The target is the bacterial large ribosomal subunit protein uL22.

Target sequence: MEARAYLRNARIAPRKVQIVLDLIRNKPVDIALATLELTPKAASPMVAKLLKSAMANAENNHNMNKDDLYVSECFVCPGPIMKRVMPRAQGRAFRILKRTSHITLVVKEKE

Starting antibody Fv, VH and VL, each numbered straight through from its first residue: VH: EVQLVESGGGLVKPGGSLKLSCAASGFTLSDYDMSWVRQTPEKRLELVAHISSKNGRKYYPDTVKGRFTISRDNAKNTLYLQMSSLKSEDTAMYYCTRDMEYYKVFEYWGQGTTLTVSS VL: DIVMTQSHKFMSTSVGDRVSITCKASQDIAYGLAWYQQRPGQSPKLLIYSARKRHTGVPDRFTGSGSGTDFTFTISSVQAEDLAVYYCQQFYSRSSTFGGGTKLEIK

Every structure here is a computed model, and every statement about binding is read from such models, not from a measurement.

The first step is K104Y in CDR-H3 of VH. In the starting design, K104 forms a salt bridge with the target's D30 and packs against its D67. With K104Y introduced, the predicted affinity of the binder for the target falls sharply, so K104 stays. The model no longer places Y104 reliably against the target. A likely reason is charge: lysine is positive and suits two acidic residues, while tyrosine is neutral.

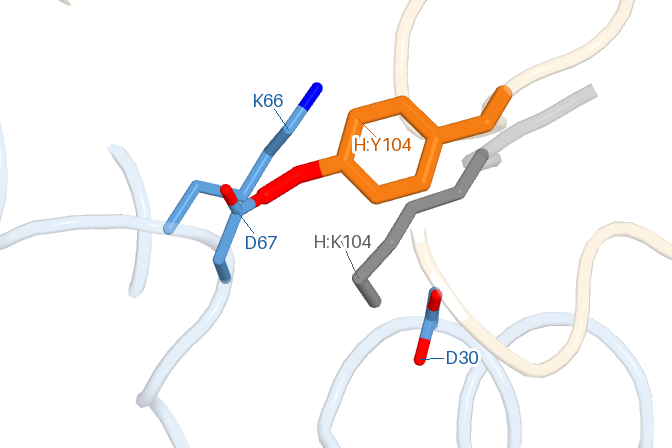
VH K104Y, with the old lysine in gray, the new tyrosine in orange and the target's D30, K66 and D67 in blue. In every panel, a dashed line is a polar contact in that particular model; the text goes by what most predictions agree on, which may be fewer bonds.

The next step is R57H in CDR-H2 of VH. R57 packs on the target's N65 and forms a salt bridge with its E109. The R57H variant is predicted to engage the target more strongly than the design it came from, and H57 is carried forward into the working design. H57 still packs on N65, and its side chain now hydrogen-bonds to the backbone of N63. Nearby, VH N55 also gains a hydrogen bond to N63. The salt bridge to E109 is gone, so the gain may come from a better fit to the polar loop around N63 to N65.

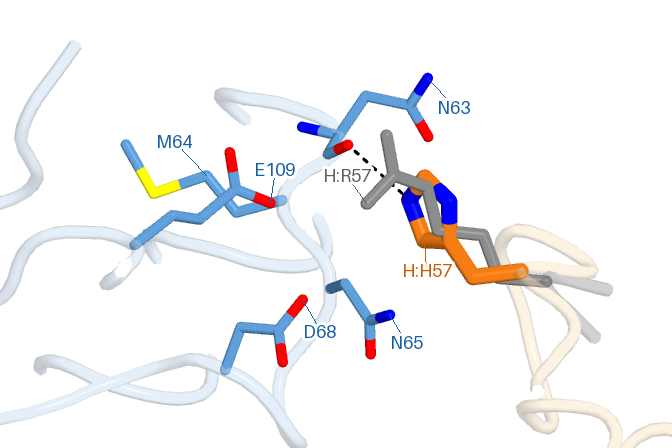
VH R57H beside the target's N63, N65 and E109, with M64 and D68 also drawn.

Two replacements in VL now arrive together: G32A in CDR-L1 and F91P in CDR-L3. G32 only grazes the target's I31, while F91 packs against that same isoleucine. In the double variant, the binder's predicted hold on the target is much weaker, and neither change is kept. Neither new residue has a dependable position in the model. Losing the aromatic ring at 91 may well contribute, but this pair cannot show how much each replacement matters.

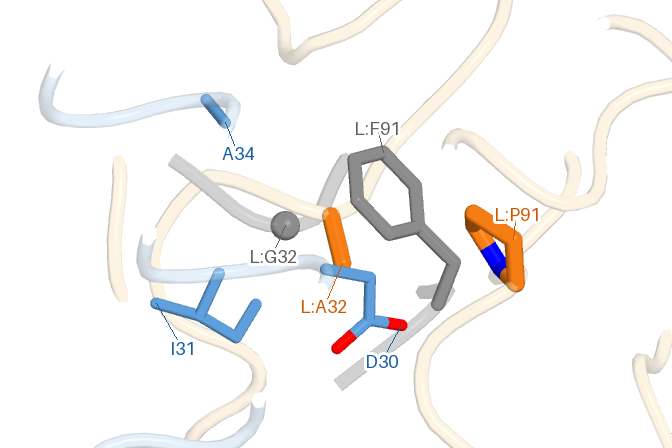
VL G32A and F91P near the target's D30, I31 and A34.

The following step is S50K in CDR-L2 of VL. S50 is a small residue packing on the target's A34. With S50K introduced, the predicted affinity holds about steady, and the working design keeps serine. K50 still packs on A34 and adds a salt bridge with the target's E37. VL R94 also gains packing on D67, while VL R52 loses its packing on L38. The new charge pairing suits E37, but it may be offset by that loss.

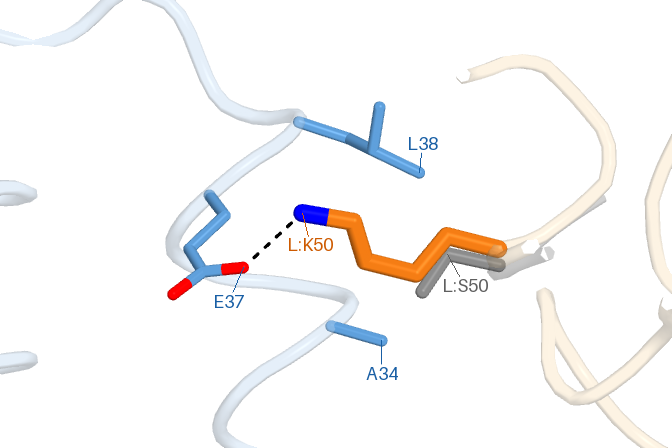
VL S50K facing the target's A34, E37 and L38.

Back in CDR-H3 of VH, the replacement is Y102I. Y102 packs across the target's L33, K52 and M55. The Y102I variant is predicted to engage the target less strongly than the working design, which therefore keeps Y102. I102 reaches only L33. Elsewhere, VH Y103 loses its packing on L33, and VL S50 loses its packing on A34. The smaller isoleucine, with no aromatic ring, probably covers too little of this mostly greasy patch.

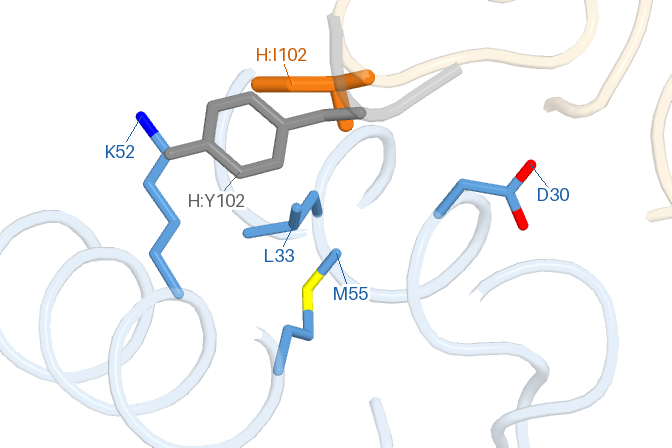
VH Y102I at the target's L33, K52 and M55, with D30 nearby.

In CDR-H2 of VH, the next step is S53N. S53 makes only slight contact with the target's K66. In the S53N variant, the predicted hold on the target is essentially unchanged, and S53 remains. N53 does form a hydrogen bond to K66, as its polar amide allows. The contacts do not explain why this brings no visible benefit.

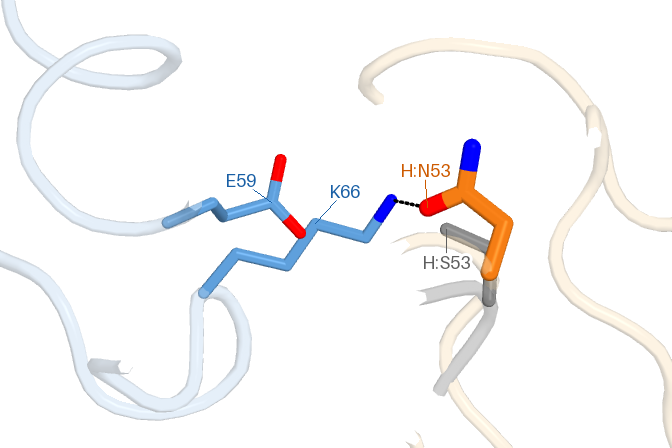
VH S53N near the target's E59 and K66.

Two replacements are now made at once: Y103F in CDR-H3 of VH and A30V in CDR-L1 of VL. Y103 packs on the target's D30, L33 and A34 and hydrogen-bonds to E37, while A30 just brushes I31. With the pair introduced, the predicted affinity of the binder rises, and both changes join the working design. F103 keeps the packing but gives up the hydrogen bond to E37. V30 now packs on the target's K27 and I31. Valine's larger nonpolar surface may help against I31, though the pair leaves open which replacement is responsible.

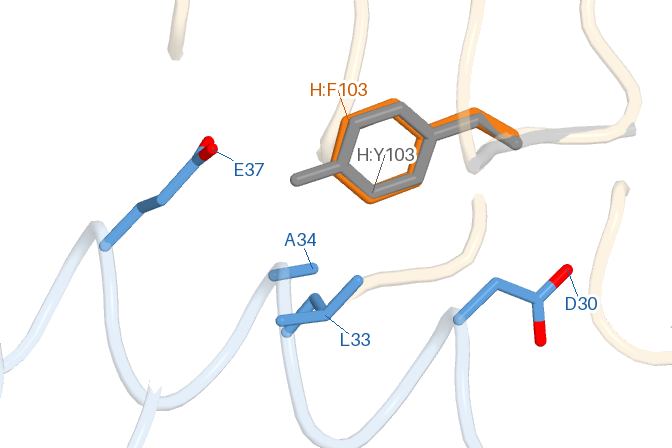
VH Y103F among the target's D30, L33, A34 and E37.

The next step returns to CDR-L3 of VL with F91N. F91 packs on the target's I31. The F91N variant is predicted to engage the target less strongly than the working design, and F91 stays. N91 makes only marginal contact with D30, although VH F103 picks up packing on E37. Here position 91 changes alone, and the likely reason is that small, polar asparagine is a poor partner for greasy I31.

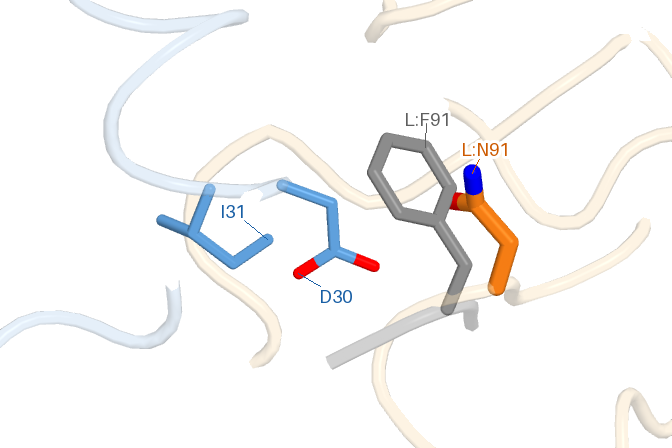
VL F91N beside the target's D30 and I31.

CDR-H2 of VH then takes two replacements, S52N and K54N. S52 has no lasting contact with the target, and K54 packs on its E59. In this double variant, the predicted hold on the target stays about the same, and neither change is adopted. N52 hydrogen-bonds to the target's N65, and N54 hydrogen-bonds to E59. Asparagine can make such polar contacts, but it also gives up lysine's positive charge beside E59, which may balance the account.

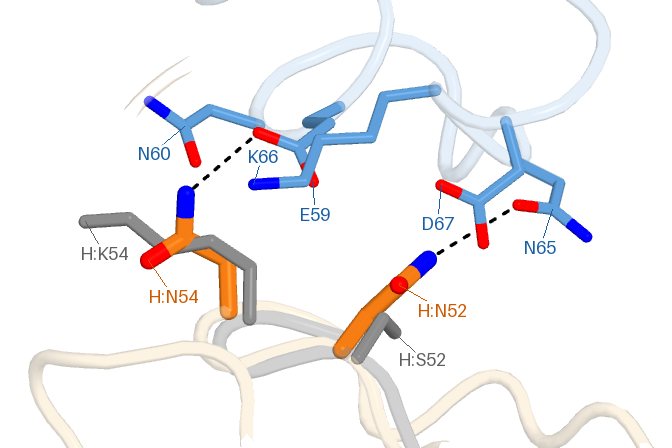
VH S52N and K54N near the target's E59 and N65, with N60, K66 and D67 also drawn.

Position 54 is then changed alone, by K54V. K54 again starts out packed on the target's E59. With K54V introduced, the predicted affinity holds roughly steady, and the lysine is retained. V54 still packs on E59. Around it, VH H50 loses a hydrogen bond to D67, and VH D33 no longer sits close to that like-charged residue. One favorable and one unfavorable contact thus disappear together, which may be why little changes overall.

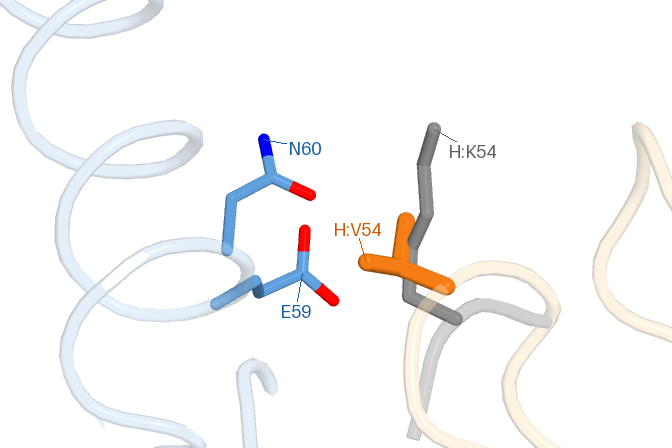
VH K54V next to the target's E59 and N60.

In CDR-H3 of VH, the next step is D99R. D99 has no lasting contact with the target. The D99R variant is predicted to engage the target more strongly than the working design did, and R99 is carried forward. R99 forms a salt bridge with the target's D67. The likely reason is simple: a negative side chain gives way to a positive one where the target offers an acidic partner.

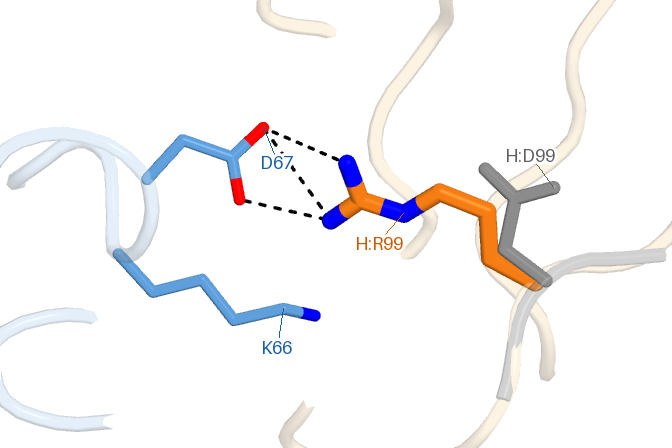
VH D99R near the target's K66 and D67.

K54V is now tried again in VH, this time with R99 present. K54 still packs on the target's E59. In the K54V variant, the predicted hold on the target is once more about unchanged, and K54 stays. V54 packs on E59 as before. The backbone of VH K104 gains a hydrogen bond to D30 and VL R94 gains packing on D68, while VH N55 loses its packing on N63. In both settings, then, contact with E59 survives without lysine's charge.

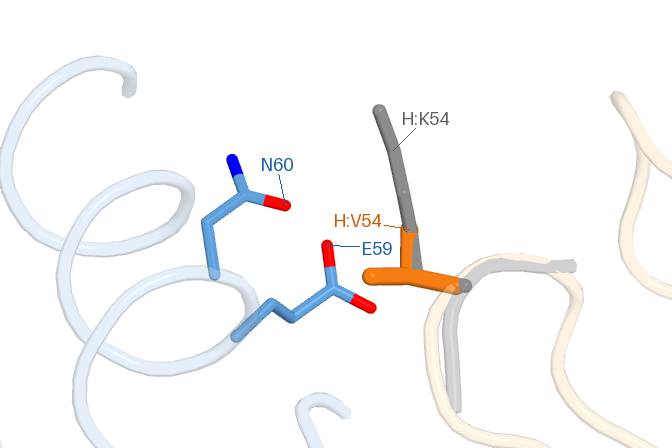
VH K54V, in the design carrying R99, beside the target's E59 and N60.

In CDR-L1 of VL, the step is V30Y. V30 packs on the target's K27 and I31. With V30Y introduced, the predicted affinity holds about steady, and valine is kept. Y30 packs on the same two residues. Either side chain offers some nonpolar surface to I31, and the larger aromatic ring brings no clear advantage.

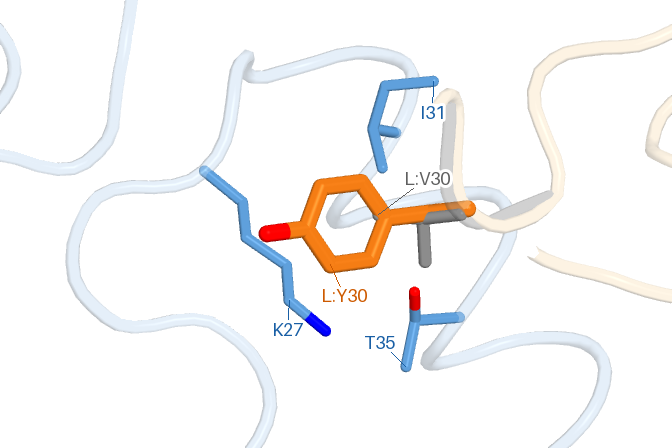
VL V30Y against the target's K27 and I31, with T35 nearby.

Two VH replacements come next: N55F in CDR-H2 and K104N in CDR-H3. N55 hydrogen-bonds to the backbones of the target's E59 and M64, and also bonds to and packs on N63. K104 holds its salt bridge with D30 and packs on D67. The double variant is predicted to engage the target less strongly than the working design, and both original residues remain. F55 packs on E59 and N63 without the hydrogen bonds, and N104 has only faint contact with D30 and D67. Elsewhere, VH F103 gains packing on E37, and VL V30 loses K27. The lost positive charge at 104 is a plausible cause, but this pair does not isolate it.

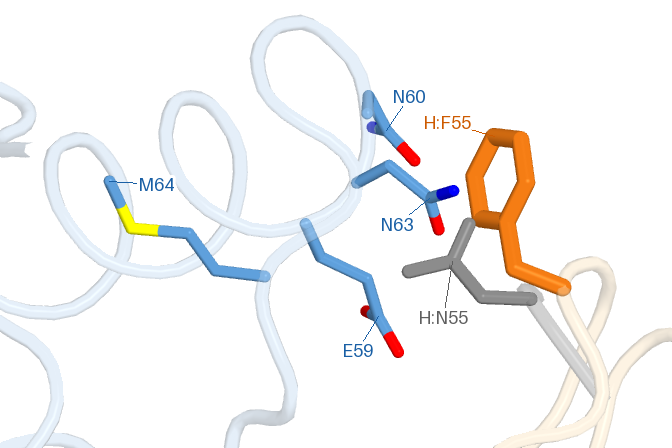
VH N55F near the target's E59, N60, N63 and M64.

Then position 55 changes alone, by N55G in VH. N55 begins with the same hydrogen bonds to E59, N63 and M64. In the N55G variant, the predicted hold on the target is about unchanged, and N55 stays in the working design. G55, having no side chain to offer, makes no lasting contact. VH K54 loses its packing on E59 and VL V30 its packing on K27, while VH H57 gains packing on M64 and the backbone of K104 gains a hydrogen bond to D30. Those gains may compensate for the losses.

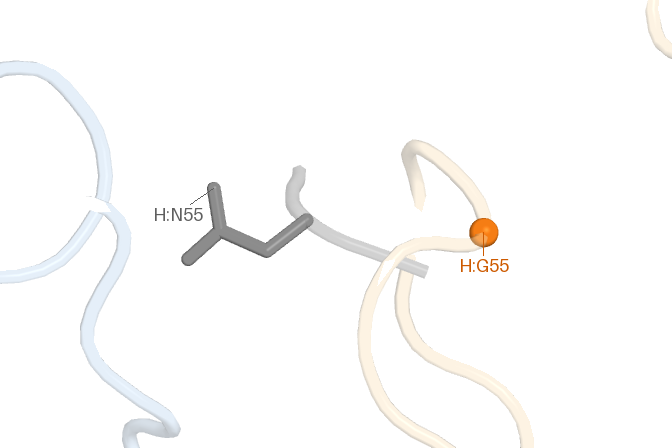
VH N55G, with the old binder laid onto the new pose; no target residue lies close enough to be drawn.

The best design overall therefore carries R57H, D99R and Y103F in VH and A30V in VL. It is predicted to bind far more strongly than the starting design.

Final design, VH and VL: VH: EVQLVESGGGLVKPGGSLKLSCAASGFTLSDYDMSWVRQTPEKRLELVAHISSKNGHKYYPDTVKGRFTISRDNAKNTLYLQMSSLKSEDTAMYYCTRRMEYFKVFEYWGQGTTLTVSS VL: DIVMTQSHKFMSTSVGDRVSITCKASQDIVYGLAWYQQRPGQSPKLLIYSARKRHTGVPDRFTGSGSGTDFTFTISSVQAEDLAVYYCQQFYSRSSTFGGGTKLEIK

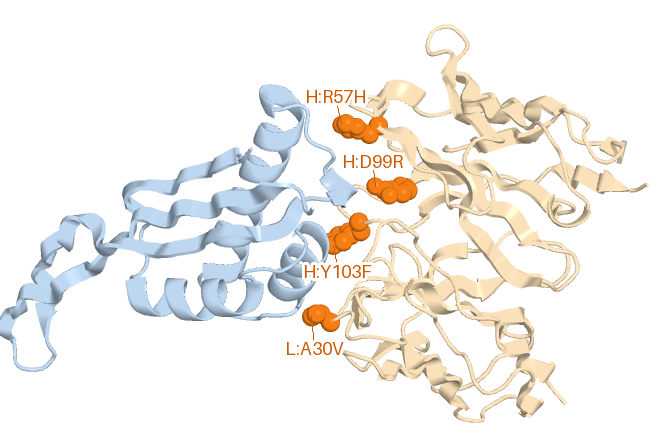
The whole final complex, with the target in pale blue, the binder in pale orange and the side chains that differ from the start as orange spheres.

What this target seems to want, as far as the predictions go, is positive charge over its acidic residues and aromatic surface over its greasy ones. In VH, position 104 favors lysine, facing D30 and D67: tyrosine there is strongly disfavored, and asparagine appears only in a weaker double variant. Position 99 favors arginine over aspartate, pairing with D67. Position 102 favors tyrosine over isoleucine, across L33, K52 and M55. In VL, position 91 favors phenylalanine against I31. Asparagine is disfavored there, and proline fares badly alongside G32A.

Other positions call for a lighter touch. Histidine is preferred to arginine at VH 57, beside the polar loop at N63 to N65. Phenylalanine at VH 103 and valine at VL 30 improve the prediction together, so their separate worth is unknown, though tyrosine serves about as well as valine at VL 30. VH 53, 54 and 55 and VL 50 tolerate the single replacements tried there, even when hydrogen bonds or a salt bridge come or go.

The predictions therefore favor keeping the positive charge at VH 104 and the aromatic rings at VH 102 and VL 91, and avoiding an acidic residue at VH 99. They also caution against judging a replacement by one new contact, since several gain a bond with no predicted benefit. VH D33 with K66 and VL R94 with D68 form modelled salt bridges too, but neither binder residue is varied here, so their importance remains untested.